The target is a virulence protein from Bacteroidales, possibly a single domain of it. Its site combines largely hydrophobic helical surfaces with neighbouring loops, and our binder is a nanobody.

Target sequence: MDRGIITISDTGTVFMPAISVWMTQPEIADLFGVYCSDIRKAIRSIYKAHEADEQETMRCISNDDRTSMDVYSLEMVINIAFRLRSRESLYFRQHLMRVLHPDNKNTDCLLLYMTGYKERMLFS

Starting nanobody: QLQLVESGGGLVQAGGSMRLSCAASGTSRIMLAGWHRQAPGKQRELVAKILFSVPGYDDSVKGRFTISRDNTKNTVYLQMNSLKVEDTAVYYCAAIEESDPGKEYWGQGTQVTVSS

Every structure and binding outcome here is a computed prediction, untested by experiment. Numbering runs sequentially along each chain, without an antibody scheme.

Initially, the binder's CDR2 loop rests on target Leu74, Ile78 and Leu100, while framework, CDR1 and CDR3 residues surround target Leu110. Each round mutates the best nanobody so far, the reference, and only improvements carry forward.

Q: In round 1, how do R29H, G34I and I96L change binding?

A: They sharply erode predicted binding, leaving no reliable pose. Binder Arg29 normally forms salt bridges with target Glu56 and Glu75, which mostly neutral histidine would struggle to keep. But the other mutations reshape the surface facing target Leu110, so blame remains unassigned.

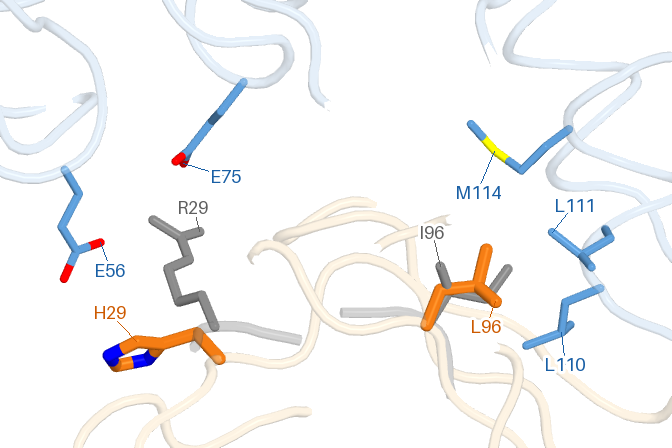
I96L and R29H overlaid on the reference pose, with old side chains gray, new ones orange, and target Glu56, Glu75, Leu110 and Leu111 blue. Here and below, any dashes link polar atoms that lie close in one sampled model; only those that persist from model to model count as bonds in the text.

Q: Does F52M give the target a stronger partner?

A: No, a far weaker one is predicted, without a dependable pose. Binder Phe52 lies against target Leu74, Glu75 and Ile78, and flexible methionine probably cannot replace that broad, rigid ring.

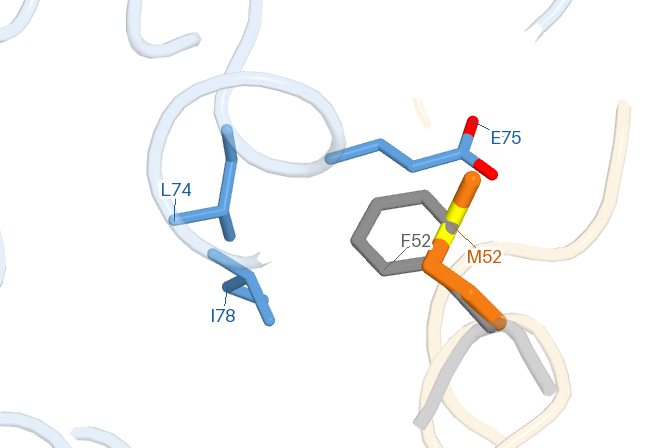
F52M on the reference pose, beside target Leu74, Glu75 and Ile78.

Q: Do G56I and E98H help or harm?

A: They harm modelled binding, and the pose becomes uncertain. In the reference, Gly56 grazes target Leu100 and Glu98 hydrogen-bonds through its backbone to target Ser20. Either replacement might disturb its loop.

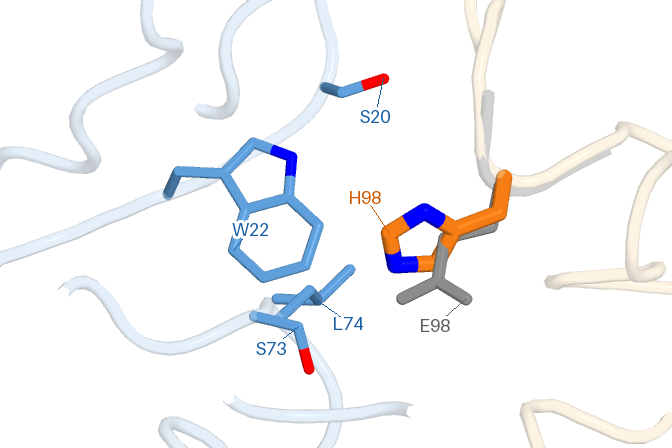
E98H on the reference pose, near target Ser20 and Trp22.

Q: Does D58E affect binding?

A: It seems to: predicted binding improves, making this the reference. In CDR2, Asp58 only brushes target Pro102, whereas Glu58 packs against it, plausibly through its extra methylene. Binder Leu46 gains a backbone hydrogen bond to target Asn104, though binder Glu104 loses its packing on target Leu111.

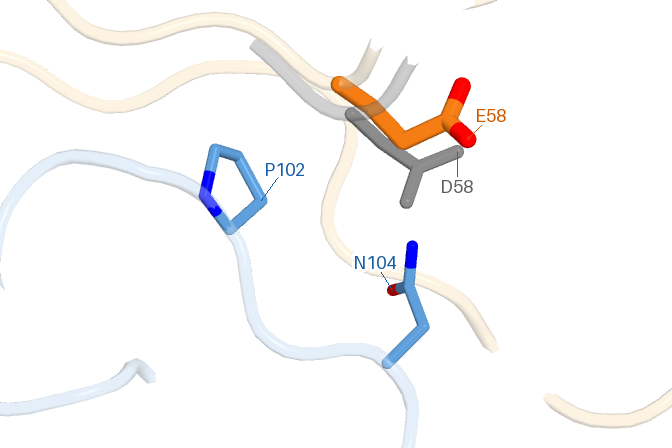
D58E beside target Pro102 and Asn104.

Q: What do F52Y, P55T and I96V do to binding?

A: They boost it in the model, and all are kept. Binder Tyr52 preserves the ring's contacts, position 55 still skims target Leu100, and the smaller Val96 exchanges target Leu110 for Leu111. Binder Leu51 and Glu104 gain packing on target Leu100 and Leu111 respectively, although binder Glu98 approaches the like-charged target Glu75. No mutation earns individual credit.

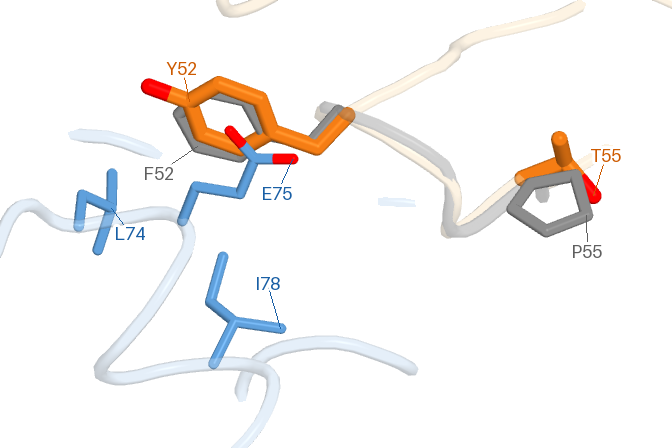
F52Y and P55T, with target Leu74, Glu75 and Ile78.

Q: Would L51M and Y52W make a stronger partner?

A: No, a much weaker one is expected, in a different pose. Binder position 51 leaves target Ile78 and Leu100 for Cys109, Leu110 and Tyr113. Binder Trp52 retains the ring's contacts and adds target Tyr113. Perhaps the larger pair cannot fit the earlier arrangement.

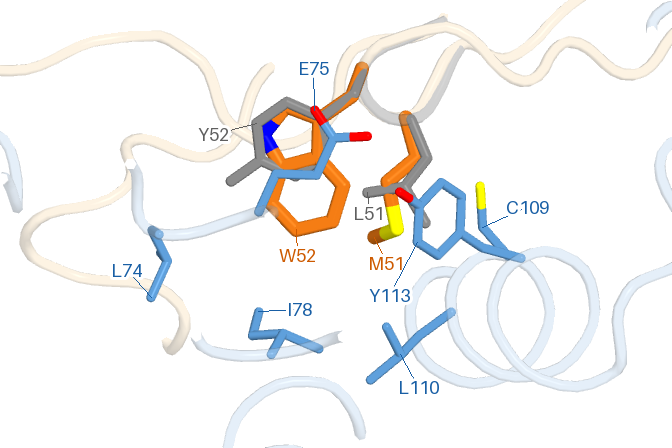
L51M and Y52W, with the reference overlaid on the new pose, near target Ile78, Leu110 and Tyr113.

Q: Plainly, are L32M, A95D and V96D helpful or harmful?

A: Very harmful by prediction, with no convincing pose. The original side chains face target Leu110 and Leu111, and burying aspartates against leucines likely strips their water without offering a compensating charge.

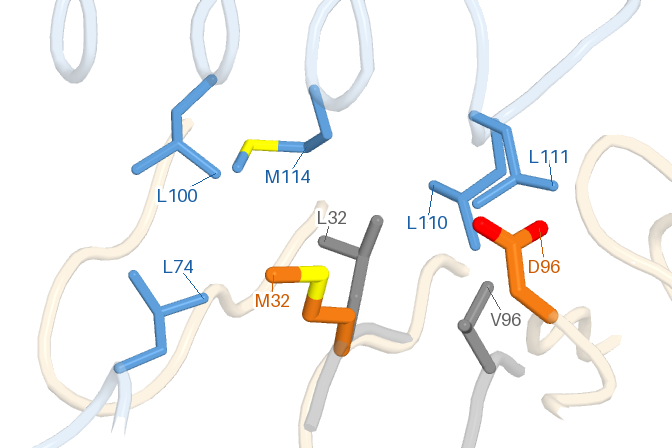
L32M and V96D on the reference pose, near target Leu110 and Leu111.

Q: Do M31F, E58D and G102N make a difference?

A: Apparently: computed binding weakens greatly, and the pose is unresolved. Binder Met31 only brushes target Leu74, as binder Gly102 does target Ala18 and Leu111, so bulkier replacements may lack room. E58D also shortens the side chain resting on target Pro102.

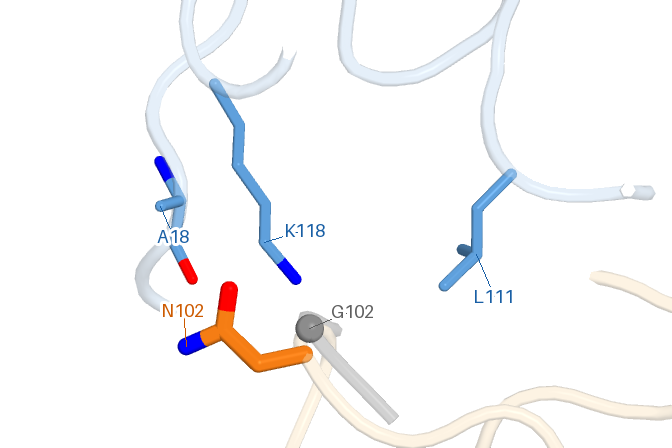
G102N on the reference pose, near target Ala18 and Leu111.

Q: How does binding respond to V96L and P101S?

A: It erodes steeply in the model, and the pose shifts. Binder position 96 moves from target Leu111 to Thr115, while binder position 101 abandons target Ile19 and Ser20. Losing proline's rigidity may loosen CDR3. Binder Glu58 and Asp59 also approach target Asp103, risking repulsion.

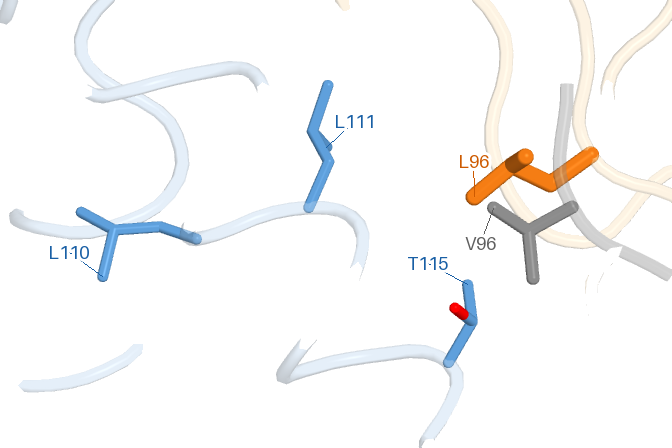
V96L with target Leu110, Leu111 and Thr115.

Q: Is the nanobody a stronger partner with Y52H and V54L?

A: No, it is predicted to be far weaker and cannot be placed confidently. Histidine offers target Leu74 and Ile78 a smaller, more polar ring, while leucine may crowd the spot where binder Val54 meets target Phe82 and Leu100.

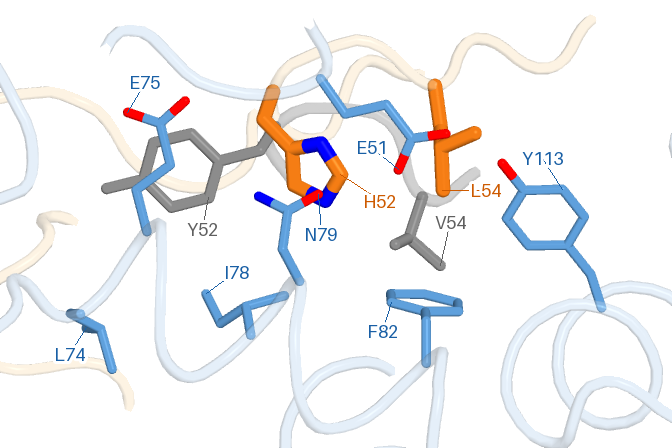
Y52H and V54L near target Leu74, Ile78 and Phe82.

Q: Do K49I, Y52H and E98L help or hurt?

A: They hurt predicted binding badly. Binder Ile49 keeps lysine's packing but cannot supply its hydrogen bond to the backbone of target Val99. The pose slides, binder His52 moves to target Asn79 and Phe82, and binder Leu98 trades the bond to target Ser20 for packing on Leu74 and Glu75. Binder Arg29 loses its salt bridges.

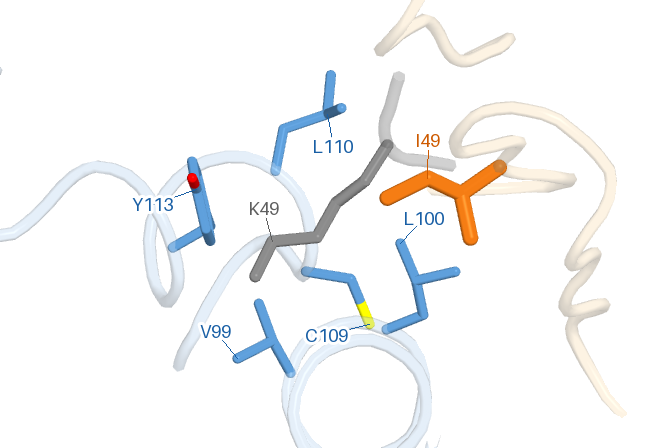
K49I beside target Val99, Leu100 and Leu110.

Q: Is binding affected by Y52F, V54I and P101D?

A: It seems so: modelled binding weakens severely, with no trustworthy pose. Phenylalanine serves at position 52 in earlier references, so suspicion falls on extra bulk against target Phe82, or on aspartate replacing the proline against target Ile19.

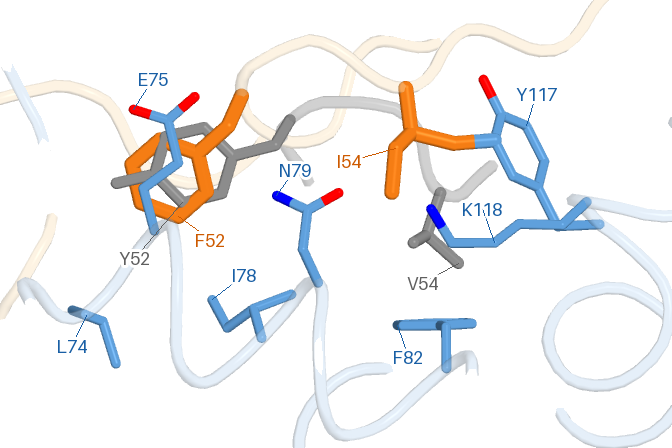
Y52F and V54I near target Leu74, Ile78 and Phe82.

Q: How do G56V and S99H alter binding?

A: They erode predicted binding. Binder Val56 gains packing on target Leu100, His101 and Pro102, and binder position 99 stays peripheral near target Ser20. However, binder Lys49 loses its hydrogen bond to target Val99, which may outweigh the added packing.

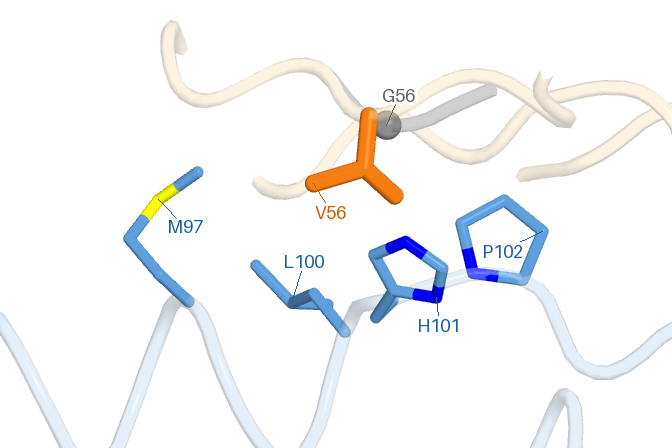
G56V beside target Leu100, His101 and Pro102.

Q: Do L32W, G34D and Y52F yield a stronger partner?

A: No, the model gives a much weaker one, differently docked. Binder positions 32 and 34 leave target Leu110 for Asn106, while binder Phe52 trades target Leu74 for Tyr113. Bulk and charge probably suit the space around target Leu110 poorly.

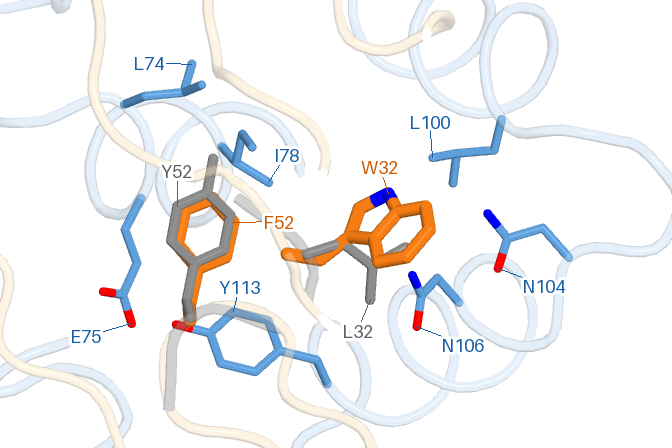
Y52F and L32W, with the reference overlaid on the new pose, near target Ile78, Asn106 and Tyr113.

Q: Will T55Y and E58D help or harm?

A: They help predicted binding, and both join the reference. Binder Asp58 keeps the packing on target Pro102 and adds a hydrogen bond to target Asn104, while binder Met31 settles against target Leu74. Binder position 55 still hardly meets target Leu100. Since round 4 favors glutamate, the preference at 58 may depend on context, or Tyr55 may contribute in ways the contacts don't explain.

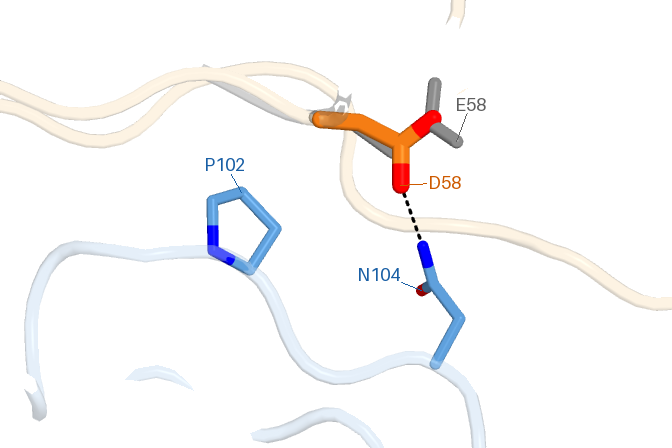
E58D beside target Pro102 and Asn104.

Q: Does E98R have any effect?

A: Apparently so: expected binding drops sharply, leaving no credible pose. Binder Glu98 sits near target Glu75, so reversing its charge looks attractive. Arginine might disrupt the backbone bond to target Ser20, but the contacts don't settle the cause.

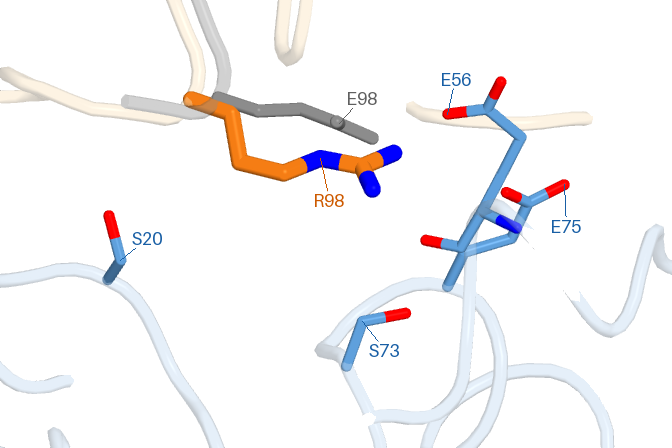
E98R on the reference pose, near target Ser20 and Glu75.

Q: What happens to binding with Y52R, Y55N and E104R?

A: It erodes heavily in the prediction, and no clear pose emerges. Arginines replace the ring against target Leu74 and Ile78 and the glutamate against target Leu110 and Leu111. Long cations may suit these patches poorly, though losing binder Tyr55 could also matter.

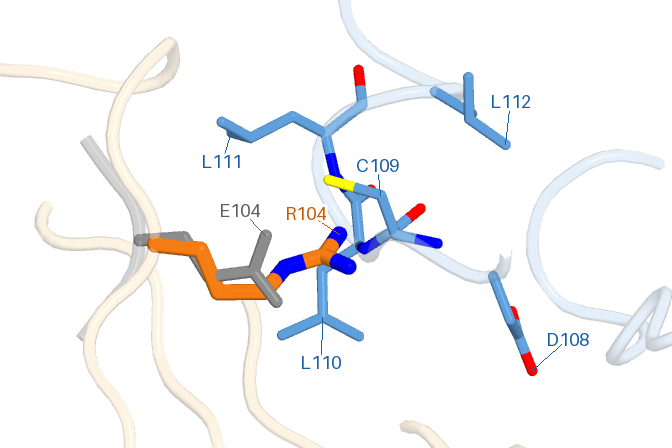
E104R on the reference pose, near target Asp108, Leu110 and Leu111.

The best design comes from round 15 and is predicted to bind far better than the start. It carries F52Y, P55Y and I96V, with position 58 back at aspartate.

Final nanobody: QLQLVESGGGLVQAGGSMRLSCAASGTSRIMLAGWHRQAPGKQRELVAKILYSVYGYDDSVKGRFTISRDNTKNTVYLQMNSLKVEDTAVYYCAAVEESDPGKEYWGQGTQVTVSS

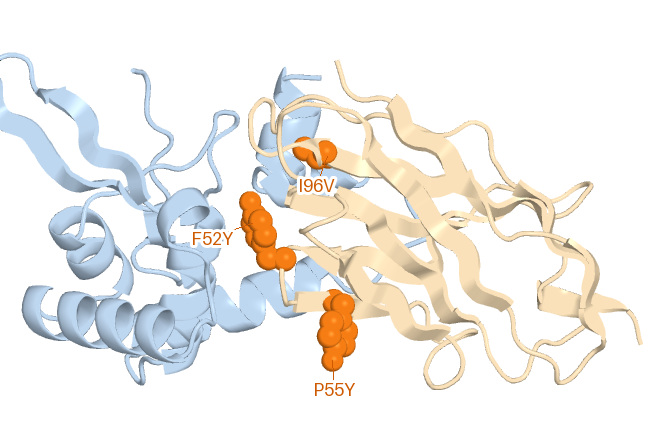
The final complex, with the target pale blue, the binder pale orange, and side chains differing from the start as orange spheres.

So what does this target want? The predictions favor tyrosine or phenylalanine at binder position 52, against target Leu74 and Ile78, flanked by binder Leu51 and Val54. Target Leu110 and Leu111 suit modest hydrophobic side chains, such as binder Leu32, Leu46 and Val96.

Around this core, favored designs keep binder Arg29 paired with target Glu75, binder Lys49 bonded to target Val99, an acidic residue at 58 against target Pro102, and binder Glu98 and Pro101 beside target Ser20.

The predictions argue most directly against methionine at 52 and arginine at 98. Less certainly, because those mutations come in groups, they discourage new charge or bulk facing target Leu110 and Leu111, and replacing binder Gly56 or Pro101.